# Tuning a helical minibinder against bacterial ribonuclease H

The target is a bacterial ribonuclease H, an enzyme that cuts the RNA strand of RNA–DNA hybrids.

Target sequence: MGDVVTVFTDGACSGNPGPGGWGWAVSPDGLPSGAGSEANTTNQRMELAAVLEALRALTPEYSAVHVVSDSTYVVNCFRDGWWKKWKRNGWKNSKREPVANVDLWEPLIELVTTNEISFEWVKGHSGNPMNDFVDELAVAAAQQVE

The binder is an 86-residue helical miniprotein.

Starting sequence: NRKERVYRELEREMEVEFEEIERKFVEDGEDQMELFMDFDNFQDKMSDALEELAPDLSSSEKKEIFNRVADKFESRLRRLIREAQQ

Co-folded model of the target and the binder:
């Protein structure tokens, strides 16, 4: 067991769908960090992308990653184990329609289940400097594709 | 006072948004993951609405108002989830 690294993640999107961005940054110094954008996306996709890209960058370098997110959508999937239900039912929601964002969920779940990953939810706009920092990264990235 | 007026106005605006989330979950059969997705979008809309209502308030004042309204609707969200599990 090596050290646990803590990463904050956030997504932003102007409209739904619309221009979006994602960001992640390691606490407390804000480095390493990453950001990216997509011209026609949703907030949920950017929240997922932030976590996915953070884990892709960090799991090769650290033995454990603690993800801090203000997304109830992302965090509760793992806390409540909804991904297990989806795998059993062929990725269908309660209306037997395809679950949204499967293309991002599948690689994310693979990383979470094959590495030591934990999740913490924080209230957005709580004044946490790291949450504010990653929000700014995501917003700035979104503005580049407007 | 001004903060209290902004709080009440924000709460009133967000009540309309939350009623739609509640309808989707209760009446349209959306599951908890869809509810969480809607609630994340709800909080983003609330942040935007607060900036429009009171762009000149300090960050501290906006955080206070936002959190007060968010706590109310988060409590209602948790109640919806509990009732669905009964």
């Amino acid at each position: 067991m090596g050290d646990v690294v803590t990463v904050f993640t956030d997504g932003a999107c102007s409209g739904n769908p619309g221009p979006g961005g994602w960001g992640w940054a390691v606490s407390p110094d804000g480095l390493p960090s990453g950001a990216g954008s997509e011209a026609n996306t949703t907030n949920q996709r950017m929240e997922l992308a932030a976590v996915l890209e953070a884990l892709r960058a960090l799991t090769p370098e650290y033995s454990a990653v603690h993800v801090v997110s203000d997304s109830t959508y992302v965090v509760n999937c793992f806390r409540d184990g909804w991904w297990k239900k989806w795998k059993r039912n062929g990725w269908k929601n309660s209306k037997r329609e395809p679950v949204a964002n499967v293309d991002l969920w599948e690689p994310l779940i693979e990383l979470v289940t094959t590495n030591e990953i934990s999740f913490e939810w924080v209230k957005g706009h709580s004044g946490n400097p790291m949450n504010d920092f990653v929000d700014e990264l995501a917003v700035a990235a979104a503005q580049q594709v407007e | 006072n001004r903060k209290e007026r902004v709080y009440r106005e924000l709460e009133r605006e967000m009540e309309v948004e939350f009623e739609e989330i509640e309808r989707k979950f209760v009446e349209d059969g959306e599951d908890q993951m869809e509810l969480f997705m809607d609630f994340d979008n709800f909080q983003d809309k609330m942040s935007d609405a607060l900036e429009e209502l009171a762009p000149d308030l300090s960050s501290s004042e906006k955080k206070e108002i936002f959190n007060r309204v968010a706590d109310k609707f988060e409590s209602r969200l948790r109640r919806l989830i509990r009732e669905a599990q009964q």

The target's site has an aromatic patch formed by Y73, W82 and W86, next to a polar stretch that includes N43, Q44, S71 and T72. Two loops flank these, one carrying N93 to K95 and the other K123 to G127. The binder lays its second helix across the middle, reaches the K95 loop with the turn preceding that helix, and meets the K123 loop with its third helix.

All structures here are models, and computation alone decides whether a mutation helps, harms or leaves binding unchanged. Each trial is compared with the parent sequence, meaning the best design up to that point. Mutations always refer to the binder.

## Trial 1: D44S

Binder D44, in the second helix, hydrogen-bonds to target N43. With serine in its place, predicted affinity falls sharply, and the mutation is dropped. The variant has no reliable docked model, so its contacts cannot be read. Serine may be too short to reach a polar partner, and it also gives up the charge.

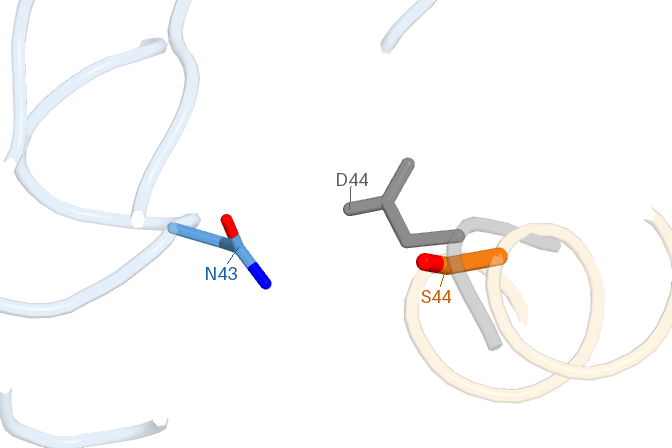
D44S beside target N43, with the old side chain gray, the new one orange and target residues blue. Each close-up shows one of several predicted models, with close polar atoms joined by dashes; the description keeps to bonds found in a majority of the models.

## Trial 2: D31R

Binder D31 sits in the loop before the second helix and rests against target W82. The modelled interface deteriorates badly with arginine, so the aspartate stays. Again the binder cannot be placed with confidence. A long cation may be unwelcome near the target's lysine-bearing loop, or the aspartate may help start the binder's own helix.

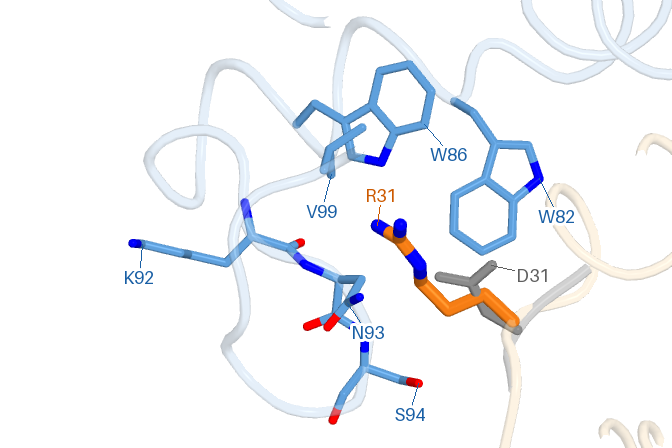
D31R, with the variant laid onto the earlier design's pose, among target W82, W86, N93 and S94.

## Trial 3: M33A

Binder M33 extends from the second helix into the aromatic patch, contacting target Y73, C77, W82, W86 and W105. Cutting it back to alanine is predicted to boost binding, and M33A enters the parent sequence.

The alanine touches only W82 and W86. Farther away, binder R78 gains a salt bridge to target D80, and binder K63 trades its contact with target G127 for a hydrogen bond to the S126 backbone. These distant changes suggest that the methionine was propping the helix up and that the whole binder now settles differently. A residue with many neighbors does not necessarily fit well among them.

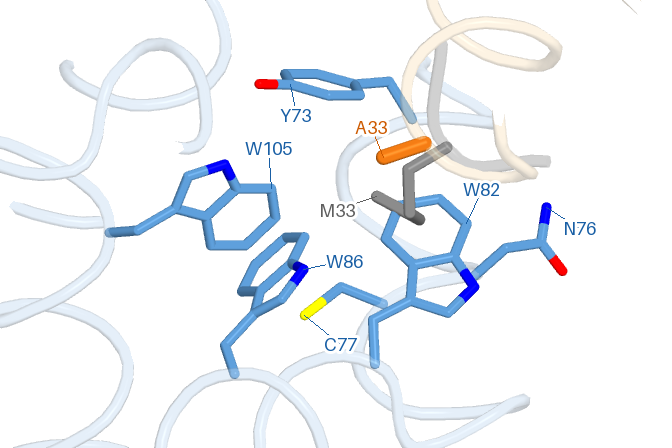
M33A against target Y73, C77, W82, W86 and W105.

## Trial 4: E30N

Binder E30, in the loop, only grazes target S94 and K95. The modelled interaction gets weaker with asparagine, and the mutation is discarded.

N30 has no lasting contact with the target. The hydrogen bonds from the binder's G29 backbone to target S94 and from binder E34 to target N93 disappear, as does the packing of binder D40 against target S71. A negative charge near K95 may help position this loop even without close contact.

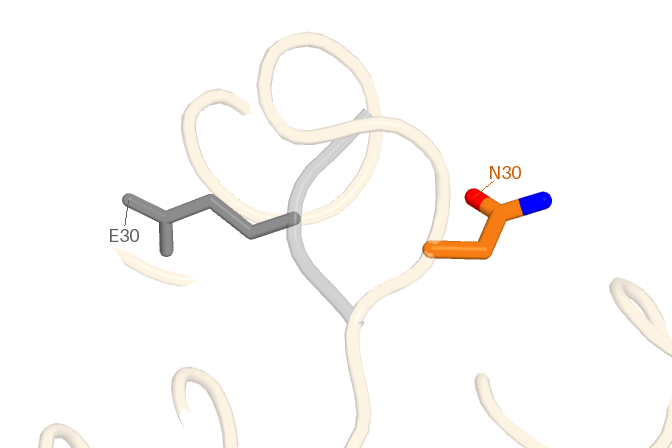
E30N, with the old binder laid onto the new pose and no target residue near enough to draw.

## Trial 5: A33V and M37I

Binder A33 lies against target W82 and W86. One helical turn along, M37 contacts target Q44 and Y73, and its backbone hydrogen-bonds to Q44. The predicted effect of the pair is negative, and neither is kept.

V33 reaches Y73 and W82 but leaves W86, while I37 keeps its neighbors but loses the backbone bond. Binder D31 picks up target S94, whereas the G29 and E34 bonds to that target loop break. Both new side chains branch close to the backbone, which may crowd a snug helix face, though their separate effects are unknown.

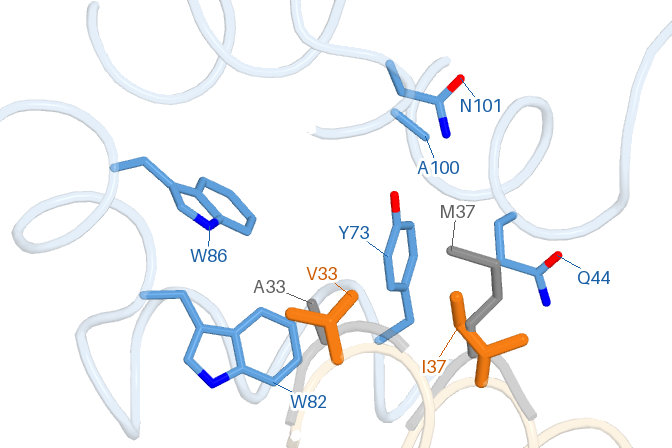
A33V and M37I near target Q44, Y73, W82 and W86.

## Trial 6: D40Q

Binder D40, midway along the second helix, hydrogen-bonds to the side chains of target S71 and T72 and to the backbone of T72 and Y73. Glutamine is predicted to diminish binding severely, and D40 is retained.

Q40 abandons this network, bonding to target N43 and leaning on Q44 instead. Contacts with both flanking loops shift as well. Target T72 and Y73 lie at the start of a helix, where exposed backbone NH groups welcome a carboxylate. A longer, neutral amide probably cannot fill that role.

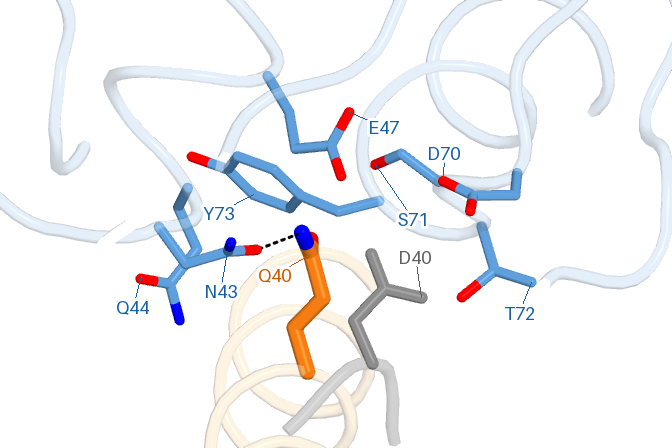
D40Q among target N43, Q44, S71, T72 and Y73.

## Trial 7: D28Q

Binder D28 ends the first helix and hydrogen-bonds through its backbone to target K95. Glutamine leaves predicted affinity about where it was, so the parent sequence stands. Q28 merely brushes K95, which suggests that this peripheral bond contributes little.

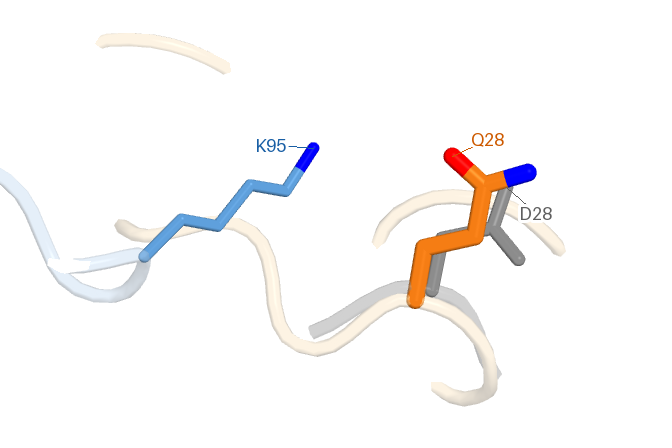
D28Q next to target K95.

## Trial 8: K63H and F66Y

Both positions are in the binder's third helix. K63 lies against target S126 and hydrogen-bonds to its backbone, while F66 rests on target H125. The modelled interface improves, and both mutations are carried forward.

H63 gives up the hydrogen bond but covers S126 and G127, and Y66 spans K123 and H125. Binder D44 now bonds to target H125 and binder E74 forms a salt bridge with target K123, while binder R78 lets go of target N76 and D80. The rings may lie well against this glycine-rich loop, and removing a lysine may ease the approach to K123. Neither mutation can be credited alone.

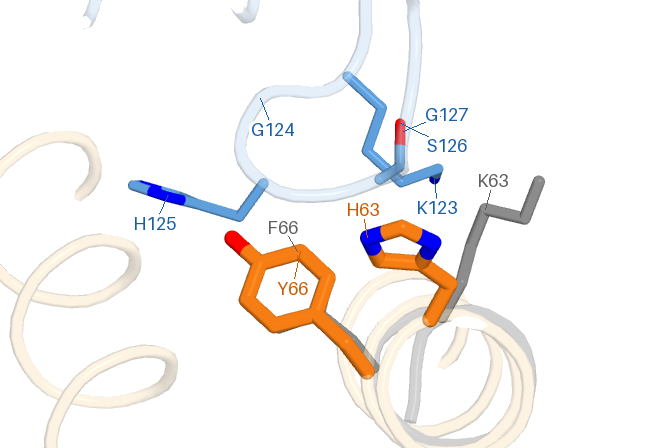
K63H and F66Y along the target loop from K123 to G127.

## Trial 9: N67G

Binder N67, in the third helix, lies against target K123. With glycine, the modelled interaction is essentially unchanged, and the mutation is not adopted. G67 scarcely reaches K123, and both the binder's E74 salt bridge and its F36 backbone bond to target T72 lapse. Those contacts appear dispensable in this setting.

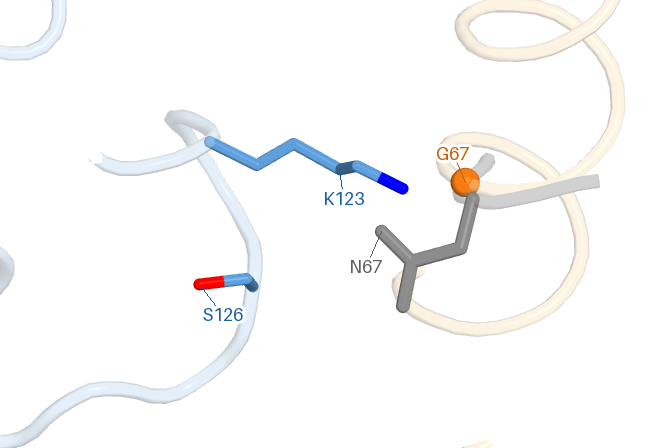
N67G near target K123 and S126.

## Trial 10: M37A

Binder M37 contacts target Q44 and Y73, with a backbone hydrogen bond to Q44. Predicted affinity rises with alanine, and M37A joins the parent sequence.

A37 keeps the same partners and the same bond, so the contacts do not explain the gain. Perhaps a methyl group supplies all the packing needed, while favoring the helix and avoiding the cost of immobilizing a flexible side chain.

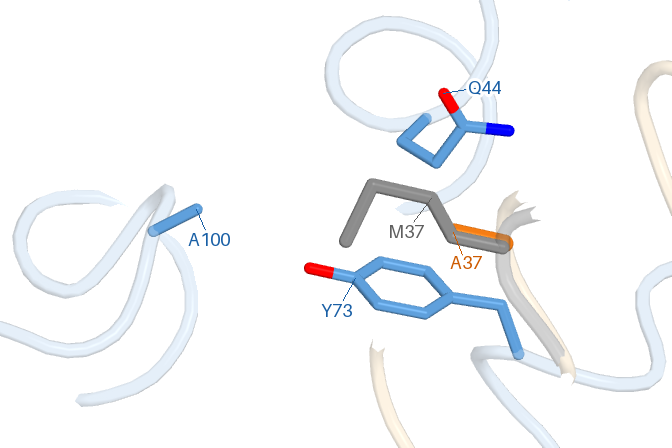
M37A beside target Q44, Y73 and A100.

## Trial 11: F36Y

Binder F36, in the second helix, sets its ring against target T72, Y73, N76 and W82, and its backbone bonds to T72. The predicted effect of tyrosine is neutral, so phenylalanine stays. Y36 reproduces these contacts. The ring seems to do the work, with the hydroxyl accommodated but finding no new partner.

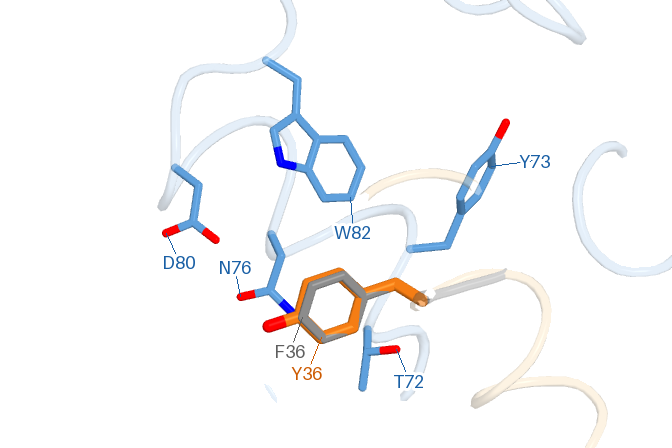
F36Y among target T72, Y73, N76, D80 and W82.

## Trial 12: E11L

Binder E11, in the first helix, makes no persistent contact with the target. Leucine makes no appreciable difference to the modelled interface and is left out. It does not engage the target either, as one would expect this far from the site.

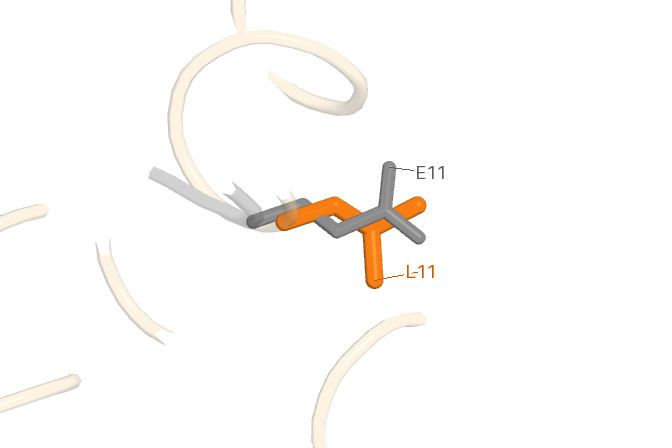
E11L, with no target residue close enough to draw.

## Trial 13: F39Y and D40N

Binder F39 just skims target T72, while its neighbor D40 holds the network with target S71, T72 and Y73. The modelled interaction gets much weaker, and the pair is rejected.

No trustworthy pose emerges. Asparagine keeps the size of aspartate but removes the charge and turns an acceptor into a donor. Given trial 6, D40N is the likelier cause, although F39Y may contribute.

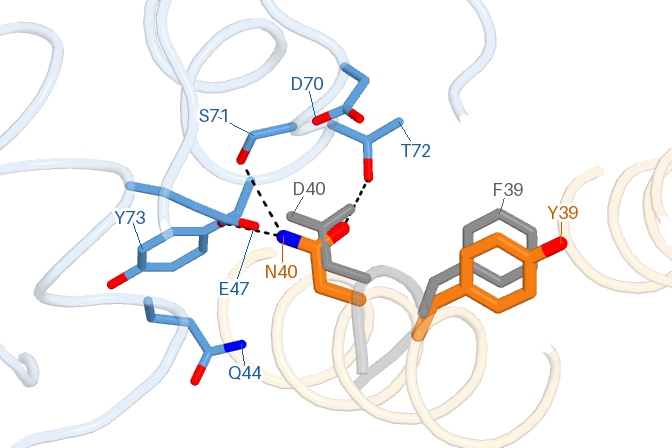
F39Y and D40N near target S71, T72 and Y73.

## Trial 14: Q32E

Binder Q32, at the start of the second helix, lies against target W82 and hydrogen-bonds to it. Predicted affinity holds steady with glutamate, and the parent sequence is unchanged. E32 preserves both interactions but brings a negative charge close to target D80. Any repulsion is apparently small or offset.

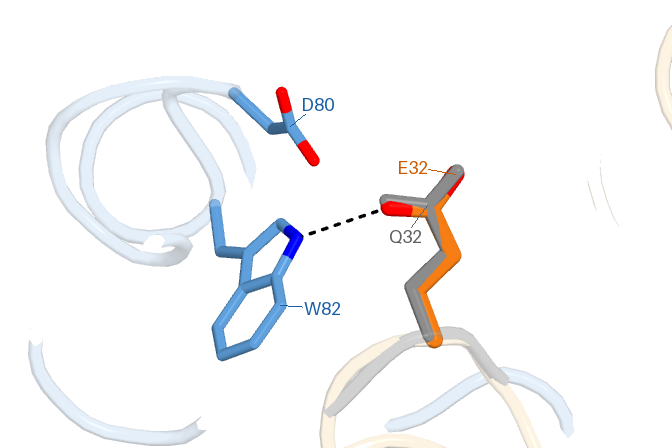
Q32E beside target D80 and W82.

## Trial 15: E13L and Q32E

Binder E13, in the first helix, has no regular target partner, and Q32 bonds to and rests on target W82. The modelled interface is much the same after both mutations, and neither is adopted. L13 stays clear of the target and E32 behaves as it did alone, so the leucine seems to add nothing.

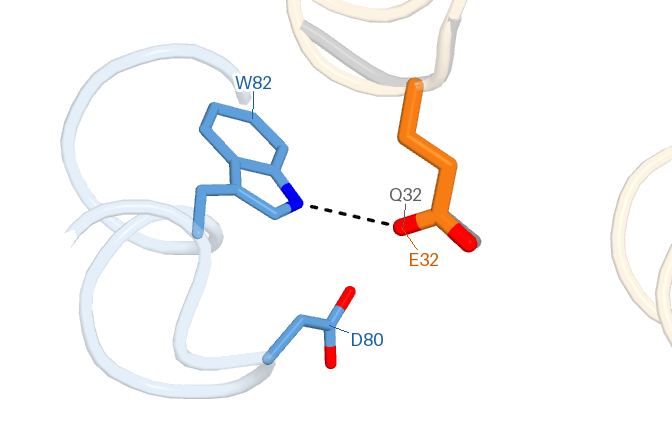
Q32E from this pair, with target D80 and W82.

## Trial 16: F36Y and D40Y

Binder F36 contacts target T72, Y73, N76 and W82, and D40 bonds to S71, T72 and Y73. The predicted effect of placing tyrosine at both is strongly negative, so the parent sequence remains.

The variant yields no dependable docking. Since F36Y alone is neutral, the evidence points to D40Y, which puts a bulky, uncharged ring where a compact carboxylate fitted.

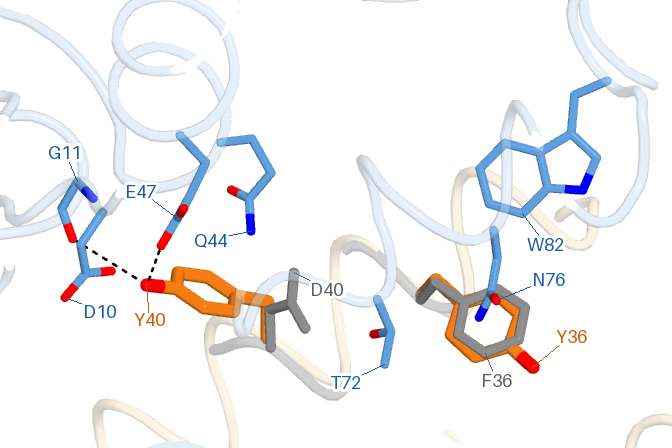
F36Y and D40Y with target Q44, E47, T72, N76 and W82.

## Trial 17: E30D

Binder E30 makes only glancing contact with target S94 and K95. With aspartate, the modelled interaction is about as strong as before, and E30 is kept.

D30 forms a salt bridge with K95, while the binder's D28 backbone loses its bond to that lysine. Alongside the decline seen with asparagine, this suggests that charge matters more here than side-chain length.

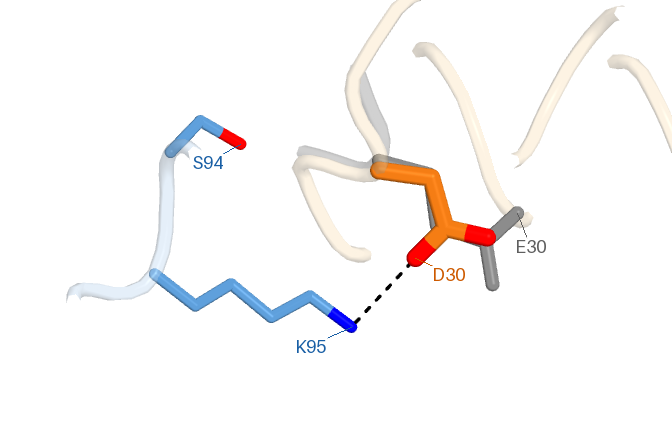
E30D next to target S94 and K95.

## The final design

The best design is the parent sequence from trial 10, carrying M33A, M37A, K63H and F66Y. Its predicted binding is far stronger than that of the starting design, and its interface is modelled with confidence.

Final sequence: NRKERVYRELEREMEVEFEEIERKFVEDGEDQAELFADFDNFQDKMSDALEELAPDLSSSEKHEIYNRVADKFESRLRRLIREAQQ

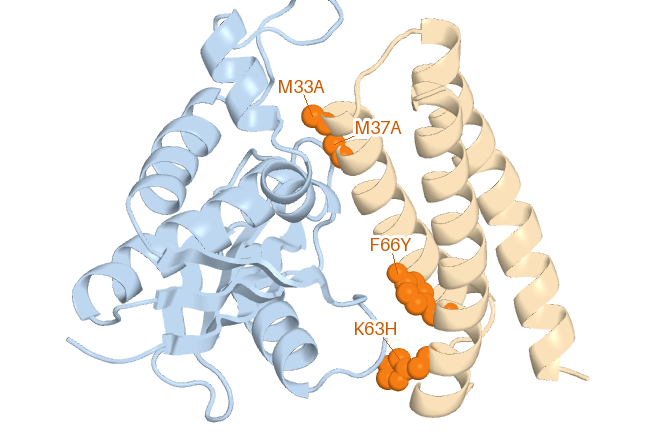
The final complex, with the target pale blue, the binder pale orange and side chains that differ from the start as orange spheres.

## What this target wants from a binder

The predictions favor a helix anchored by aspartate at binder position 40, bonded to target S71, T72 and Y73. Every variant replacing it suffers a large predicted loss. They also favor keeping D44, which ends up bonded to target H125, and D31 in the preceding loop, although only one alternative is tested at each.

Facing the target's aromatic patch and Q44, the models prefer alanine to methionine at binder positions 33 and 37, with a phenylalanine or tyrosine ring at 36. At the flanks, they favor an acidic residue at 30, near target K95, and the H63 and Y66 pair along the K123 loop, where binder D71 and E74 form salt bridges. Binder positions 11, 13, 28, 32 and 67 tolerate the substitutions tried without predicted gain.

The changes the predictions advise against are neutral replacements for D40, serine at 44, arginine at 31, asparagine at 30, and valine at 33 combined with isoleucine at 37.